User: How does a small binder grip a site made largely of loops, where charged side chains, tyrosines and exposed backbone are all just as available to water? The target is an EVE domain-containing protein from Clostridium, and the binder is an 87-residue miniprotein.

Target sequence: MIDENLSCKEIRIFAMSKDEPRFENKTYSYIQREFFLKDLVNEKGKFLYYRNGMNISGDTLVLFKFDRQIIASAIVKKSEKELEVKHGVEHKGALYIDISTIEVFKPISISKLLKEIPNLRYSTRVTNIPIENLDIIIQLINKNIDNKNY

Starting binder: MREEDLRFLERVLRRIPEEQFKYLRMLANQPSDDEGFREFVEDLARAAGIDPRSREFRRLYEALERLADNIDDDDDLAEVRRRALRR

Folding the sequences together gives this model.
Amino acid sequence: MIDENLSCKEIRIFAMSKDEPRFENKTYSYIQREFFLKDLVNEKGKFLYYRNGMNISGDTLVLFKFDRQIIASAIVKKSEKELEVKHGVEHKGALYIDISTIEVFKPISISKLLKEIPNLRYSTRVTNIPIENLDIIIQLINKNIDNKNY
Amino acid sequence: MREEDLRFLERVLRRIPEEQFKYLRMLANQPSDDEGFREFVEDLARAAGIDPRSREFRRLYEALERLADNIDDDDDLAEVRRRALRR
């Protein structure tokens, strides 16, 4: 559950590709369990990305999109430009995630997100969600957290 | 309006070899600021043989910008290319 008093500077959507070697032929459920809750934790929250232009300078709530759905969230502390080849792909930088804040939940479609946030215009260039929507997003995520996993 | 941009994009994507297109669609899914978007369009143009200083490049950039609400991930881009490859 995300604390409704969460303080962050920005909210961003980060898209994950089905064509990345690490996600190829994987279901969202596998990615939640094996990547977000295991691999990412084992890497101490270092999430590699491919494009220049990721500029996160402080506490940002990132919504991770996979297959047109938000499947996870976390607080990203910063991003840095780093050249690293991994899984045969050249990465241009990394997100540094606070692993204690990783949440996985029932996927939230982009369509539903756009209906719940009337001032959001999502596109491949504009991934920021206006910060005044933080409470709505926290409520939406917490509603989708499955507390019945035994 | 959107149809004209879409048909132009289809012609561009048809020019790109399959292996290069797989790589480019992976990159299309990265969220970006203006710099990242421009870099993506430049990569796409290069794969299609379009000079980044040309009028054709400017048209490509503007078409992708106008289509942004309809082409928001790698699956959308792949669908546009599939249409372009049909006869």

Reply: It has to replace the water it displaces with partners of suitable shape and chemistry. All structures and binding outcomes here are computed, not measured. Each trial mutates the best design so far, the incumbent, and is compared with it.

User: What does E35K do to the starting design?

Reply: Binder Glu35, in helix 3, only grazes target Asn52 and Gly53. The mutation is predicted to impair binding, and no reliable complex emerges. Those slight contacts explain little, though a lysine may be unwelcome near the target's arginines.

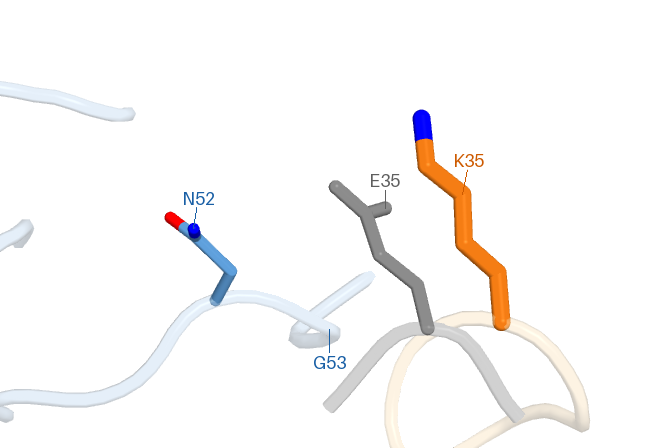
E35K beside target Asn52 and Gly53, with the old side chain gray, the new one orange and target residues blue. Dashes in these pictures mark polar contacts in a single prediction; the discussion ignores those that don't recur across predictions.

User: What about M26R?

Reply: Binder Met26, in helix 2, rests against target Asp19, Glu20, Tyr50 and Val89. This variant is predicted to bind far worse, with no dependable placement on the target. Despite the nearby acids, arginine apparently cannot replace methionine in these surroundings. The starting design remains the incumbent.

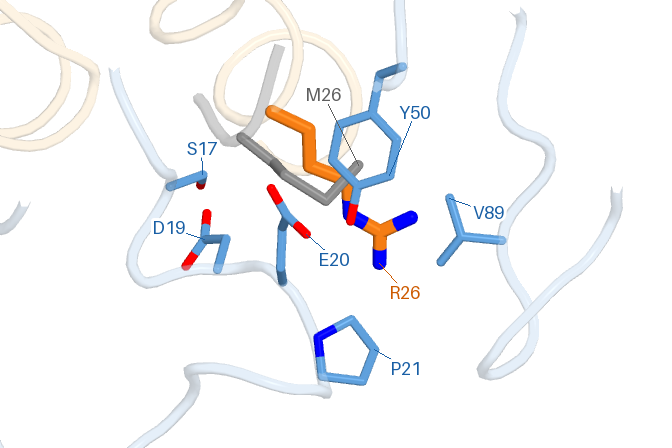
M26R among target Asp19, Glu20, Tyr50 and Val89.

User: And N29A+F37Y?

Reply: Binder Asn29, in the loop after helix 2, contacts target Ala15 and Ser17 and hydrogen-bonds to the Met16 backbone. Binder Phe37, in helix 3, lies against target Arg125. The pair is predicted to be advantageous and is carried forward. Ala29 retains only the Ser17 contact, Tyr37 stays against Arg125, and binder Ser32 and Asp72 gain hydrogen bonds to target Thr124. The loops may settle better, but neither mutation can be credited alone.

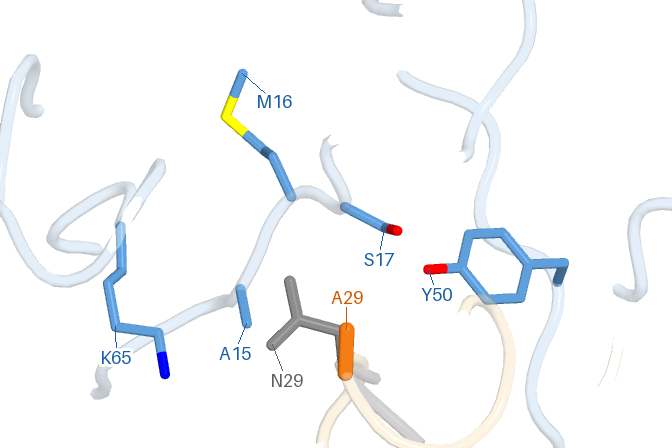
N29A near target Ala15, Met16 and Ser17.

User: How does Q30S+S32N fare?

Reply: In that same loop, binder Gln30 contacts target Phe14, Tyr49, Tyr50 and Arg51, hydrogen-bonding to the backbone of Tyr50 and Arg51. Binder Ser32 bonds to target Arg51 and the Thr124 backbone. The variant is predicted to bind more weakly. Ser30 merely brushes target Asn52, and Asn32 hardly reaches target Arg125 and Thr127. Serine is probably too short to stand in for glutamine, although either change could contribute.

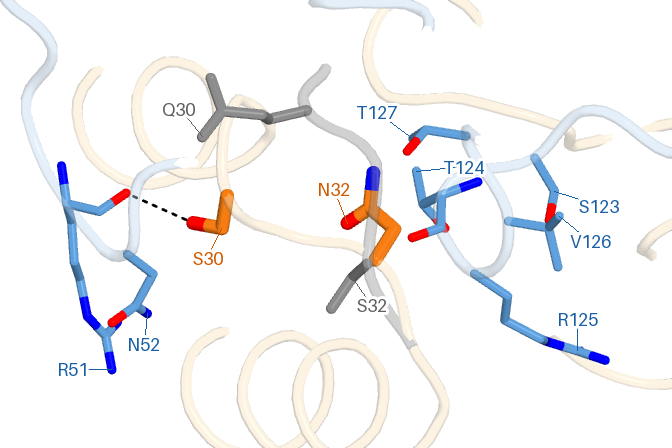
Q30S+S32N near target Arg51, Asn52, Arg125 and Thr127, with the old binder laid onto the new pose.

User: What happens with M26R+L27G+P31Q?

Reply: Binder Met26 still meets target Asp19, Glu20, Tyr50 and Val89, and its neighbor Leu27 leans on target Tyr50 and Arg51. Binder Pro31, in the loop, contacts target Phe14, Ala15 and Thr127. Together the mutations are predicted to improve binding, giving a new incumbent.

Arg26 hydrogen-bonds to the target's Asp19 backbone and lies along Glu20 and Tyr50, while Gly27 makes little contact. Gln31 meets target Arg51 and Gly53, bonds to the Thr124 backbone, and uses its own backbone to bond to Thr127. Since M26R alone is predicted to be very damaging, its effect seems to depend on the surrounding sequence.

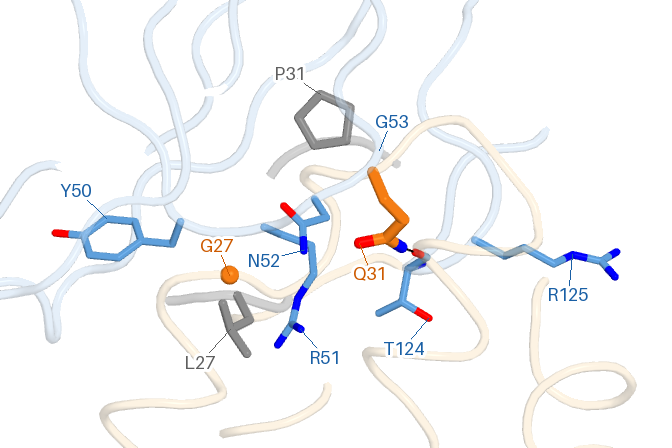
P31Q+L27G near target Tyr50, Arg51, Gly53 and Thr124, with the old binder laid onto the new pose.

User: What if G27L puts the leucine back?

Reply: Binder Gly27 only skims target Tyr50 and Arg51. Restoring leucine is predicted to be severely damaging, leaving no convincing bound arrangement. This isolates glycine's value in the incumbent: having no side chain may leave room for binder Arg26 or the following loop. That would also fit the result for M26R alone, where Leu27 is present.

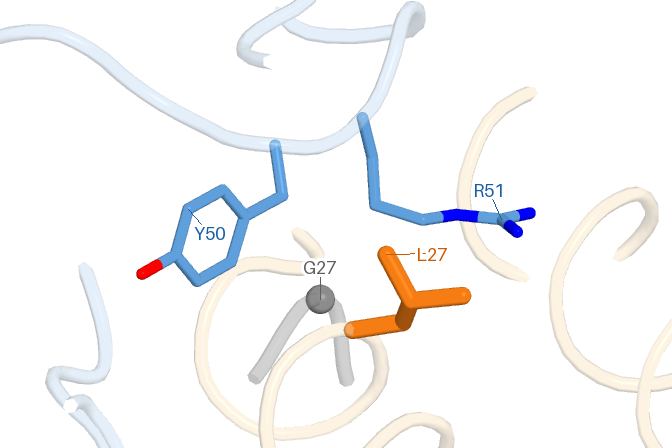
G27L beside target Tyr50 and Arg51.

User: What comes of A68W+D72M+D74L?

Reply: Binder Ala68, in helix 4, lies at the edge of target Tyr122 and Ser123. In the next loop, binder Asp72 contacts Tyr122 and pairs its backbone with target Thr124, while binder Asp74, in helix 5, forms a salt bridge with target Lys65. The combination is predicted to bind far more weakly, and its placement is uncertain. Crowding by tryptophan and loss of the salt bridge are both plausible causes.

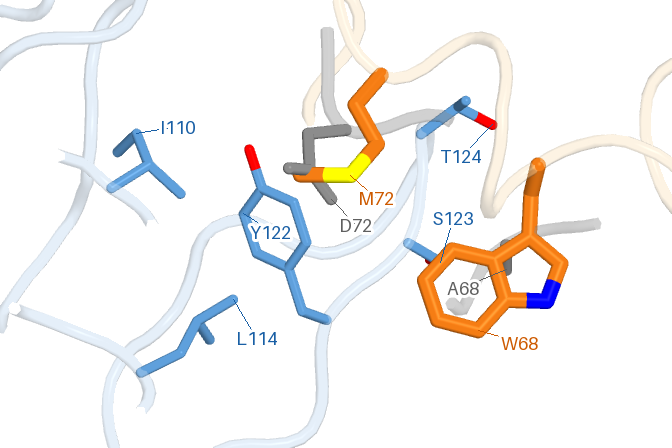
D72M+A68W near target Tyr122, Ser123 and Thr124.

User: And D69M+D75A?

Reply: Binder Asp69, in helix 4, scarcely reaches target Arg121. Binder Asp75, in helix 5, pairs with target Lys65 and hydrogen-bonds with Arg68, though it sits near the target's like-charged Asp67. The changes are predicted to impair binding greatly. Neither new residue holds a lasting contact, and binder Gln31 loses its bonds to target Thr124 and Thr127. Asp75's attractions may outweigh its repulsion, but it is not changed alone.

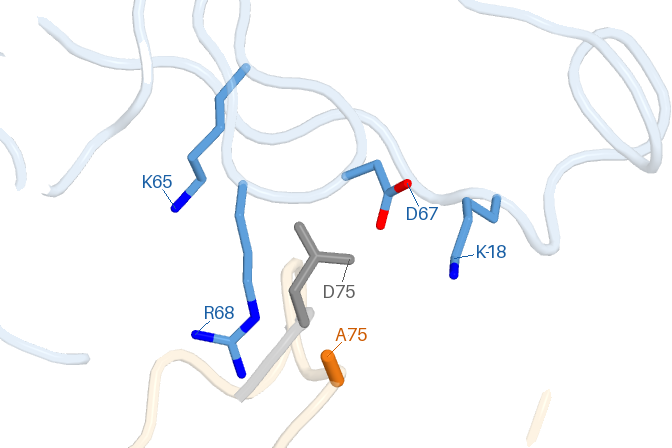
D75A near target Lys65, Asp67 and Arg68.

User: What does Y23R do?

Reply: Binder Tyr23, in helix 2, has no persistent contact with the target. The variant is predicted to bind worse. Arg23 finds no partner either, and binder Ser32 gains a hydrogen bond to target Arg12, so the contacts do not explain the result.

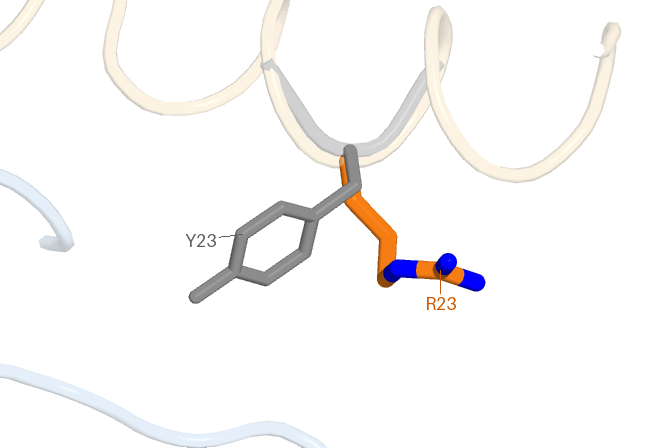
Y23R, with no target residue close enough to be drawn.

User: How about K22I+R26A+D73E?

Reply: In helix 2, binder Lys22 touches target Asp19, and binder Arg26 engages target Asp19, Glu20 and Tyr50. The binder's loop residue Asp73 has a salt bridge to target Lys65 and a hydrogen bond to Tyr122. This set is predicted to be highly damaging, and the complex cannot be modelled with confidence. Removing positive side chains beside the target's acids is a likely cost, and the longer glutamate may also fit poorly.

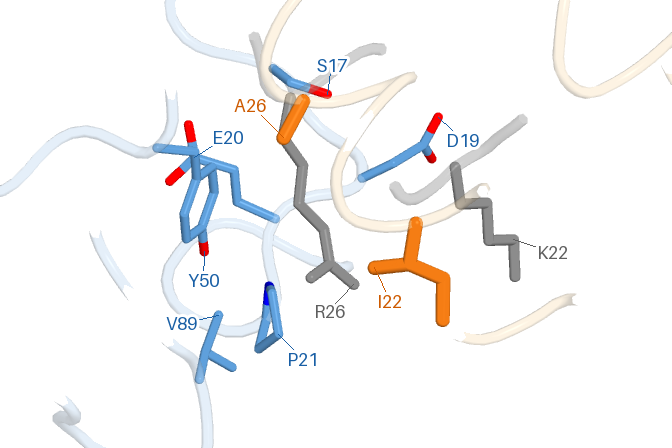
R26A+K22I near target Asp19, Glu20, Pro21 and Tyr50.

User: What is the effect of D43K?

Reply: Binder Asp43, in helix 3, makes a salt bridge with target Arg51. Reversing its charge is predicted to impair binding sharply, with no trustworthy pose. Lysine presumably turns an attraction into a repulsion.

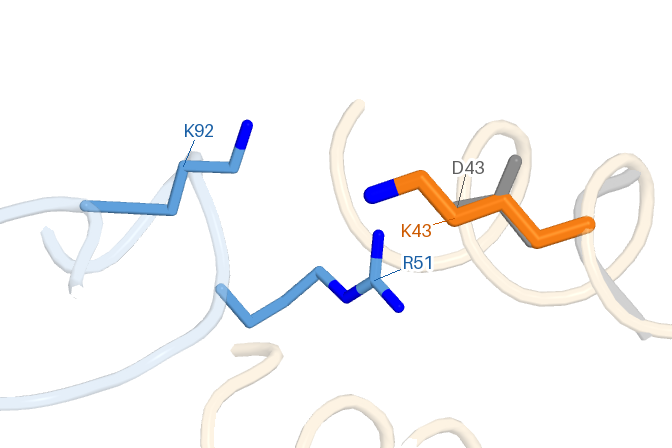
D43K near target Arg51 and Lys92, with the variant laid onto the earlier design's pose.

User: And L24F?

Reply: Binder Leu24, in helix 2, makes only glancing contact with target Arg51. With phenylalanine, the design is predicted to bind much worse and has no well-defined position. So slight a contact cannot account for this; the ring might disturb the binder's own packing.

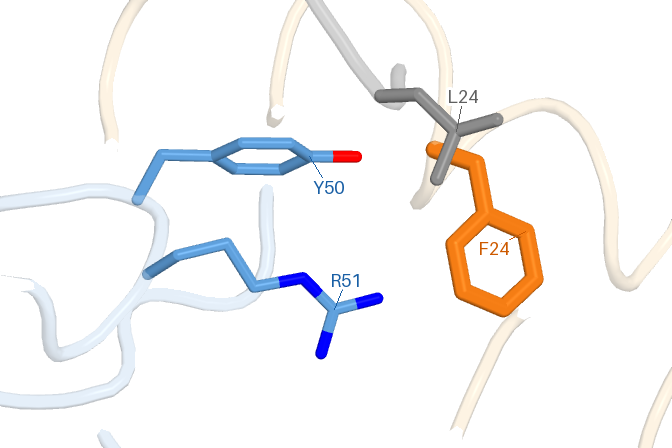
L24F near target Tyr50 and Arg51.

User: How does F40H+D43E+D75P compare?

Reply: Binder Phe40, in helix 3, lies against target Arg51, which also pairs with binder Asp43. Binder Asp75 holds target Lys65 and Arg68. The variant is predicted to bind far more weakly, without a credible pose. Proline removes both a charge and a backbone hydrogen-bond donor, while the other changes may unsettle Arg51. Their effects cannot be separated.

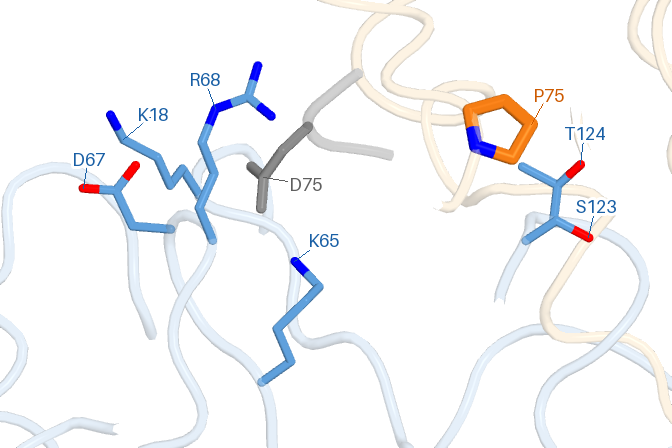
D75P near target Lys65, Asp67 and Arg68, with the variant laid onto the earlier design's pose.

User: What about F40H+D74E?

Reply: Binder Phe40 contacts target Arg51, and binder Asp74 pairs with target Lys65. These mutations too are predicted to be very damaging, and the bound geometry is unresolved. Suspicion falls on F40H, shared with the previous trial, but both trials also lengthen an aspartate that forms a salt bridge.

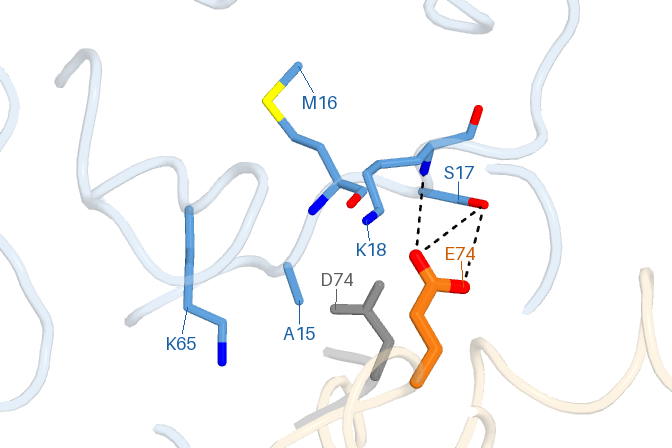
D74E near target Ser17, Lys18 and Lys65.

User: What follows from D75T+E79W?

Reply: Binder Asp75 sits among target Lys65, Asp67 and Arg68, while binder Glu79, further along helix 5, just reaches Arg68. The pair is predicted to impair binding heavily. Neither replacement keeps a stable contact, the binder shifts, and its Arg26 and Gln31 lose some interactions. This again suggests a need for Asp75, without isolating it.

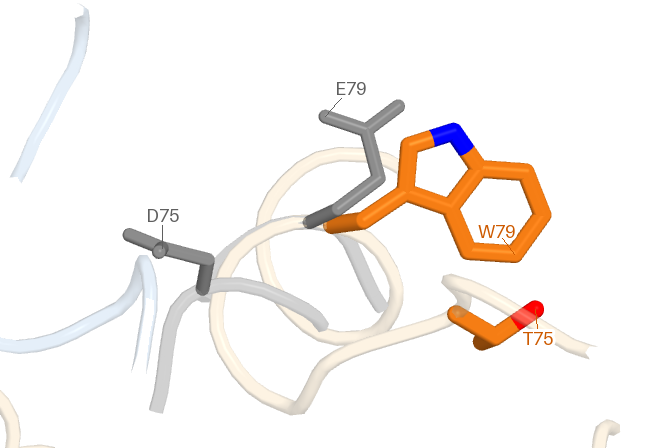
D75T+E79W, with the old binder laid onto the new pose and no target residue close enough to be drawn.

User: What does S32A change?

Reply: In the incumbent, binder Ser32 pairs its backbone with target Gly53, and its hydroxyl bonds to the backbone of Gly53 and Met54. Alanine is predicted to be strongly damaging, and no reliable complex results. It lacks only the hydroxyl, which therefore probably helps pin the two loops together.

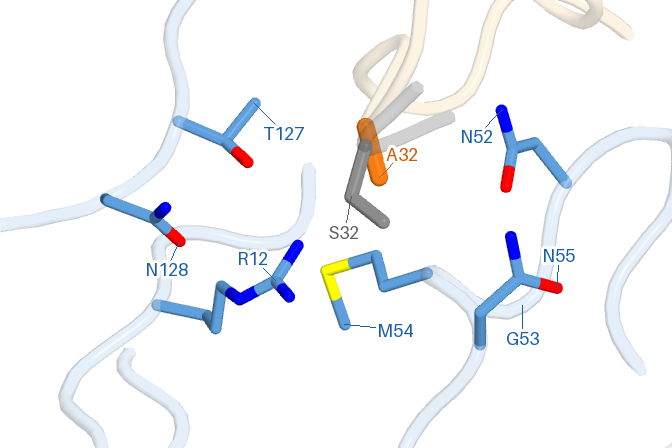
S32A beside target Gly53, Met54 and Asn55.

User: And D72F?

Reply: Binder Asp72 rests against target Tyr122 and shares a backbone hydrogen bond with Thr124. The variant is predicted to bind far more tightly and becomes the incumbent. Phe72 pairs its backbone with both Tyr122 and Thr124, and binder Asn70 adds backbone pairing with Tyr122, although binder Asp73 loses its hydrogen bond to that residue. Binder Gln30 and Phe40 gain contacts with target Met54 and Thr124, respectively. The benefit may come less from direct contact by the ring than from a loop shape that lines up with the target's backbone.

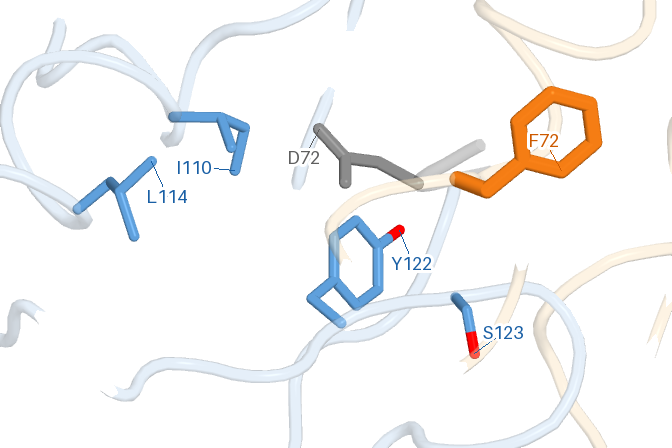
D72F near target Ile110, Leu114, Tyr122 and Ser123.

User: How does F40E+I71W turn out?

Reply: Binder Phe40 now touches target Arg51 and Thr124, and the binder's loop residue Ile71 nestles against target Ile110, Leu120 and Tyr122. The design is predicted to bind much worse. Glu40 hydrogen-bonds to target Asn52, and Trp71 lies against target Leu114 and Arg121 instead. Tryptophan may be too large for isoleucine's hydrophobic patch, and glutamate may be a poor substitute for an aromatic face.

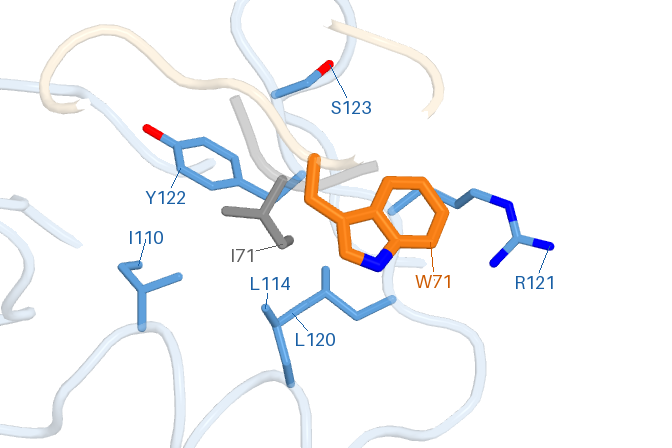
I71W near target Ile110, Leu114, Leu120, Arg121 and Tyr122.

User: What about D76Y?

Reply: Binder Asp76, in helix 5, forms a salt bridge with target Arg68. Tyrosine is predicted to impair binding greatly, so the incumbent stays. Tyr76 has no consistent partner, and contacts elsewhere are reshuffled. Losing the charge pair is the simplest explanation.

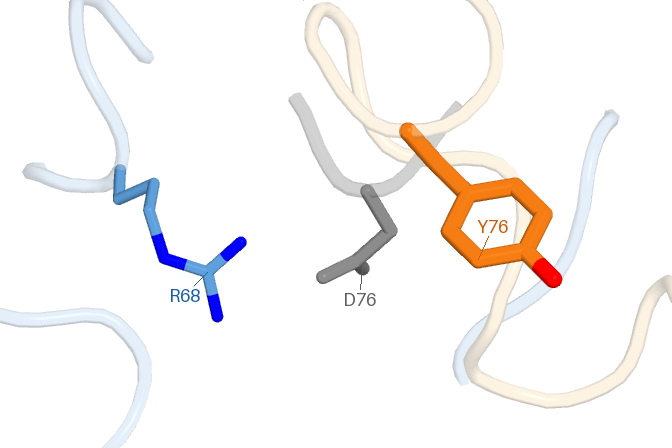
D76Y beside target Arg68.

User: Which design comes out best overall?

Reply: The one carrying M26R+L27G+N29A+P31Q+F37Y+D72F. It is predicted to bind far better than the start, with a confidently modelled interface.

Final binder: MREEDLRFLERVLRRIPEEQFKYLRRGAAQQSDDEGYREFVEDLARAAGIDPRSREFRRLYEALERLADNIFDDDDLAEVRRRALRR

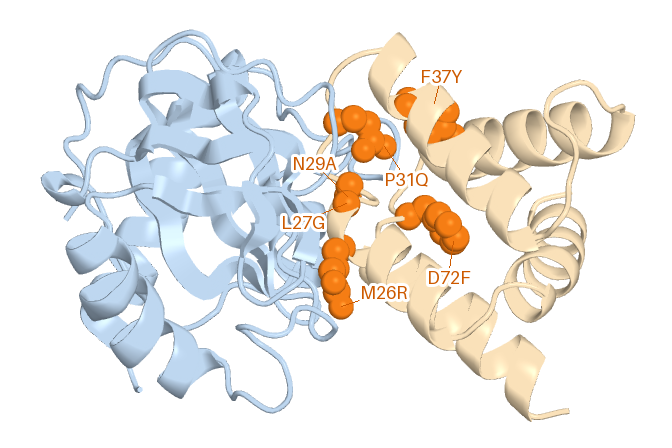
The whole final complex, with the target pale blue, the binder pale orange and side chains that differ from the start as orange spheres.

User: So what does this target want from a binder?

Reply: The predictions favor loops that hydrogen-bond to its exposed backbone. Binder Gln30, Gln31 and Ser32 do so with polar side chains, with the clearest evidence for the Ser32 hydroxyl. Binder Asn70 and Phe72 use their own backbone along target Tyr122 and Thr124, and phenylalanine is much preferred to aspartate at position 72.

Around those loops they favor matched charges: binder Asp43 for target Arg51, and binder Asp73 through Asp76 for target Lys65 and Arg68. Binder Arg26 suits target Asp19 and Glu20 in the designs that also have Gly27. An aromatic residue at binder position 40 and a moderately sized hydrophobic one at 71 also appear useful, though that evidence comes from combined mutations.

The predictions argue against removing or reversing those acids, dropping the Ser32 hydroxyl, or adding bulk at binder positions 24 and 27. They also disfavor lysine at 35 and arginine at 23, so a binder position with little target contact is not necessarily free to change.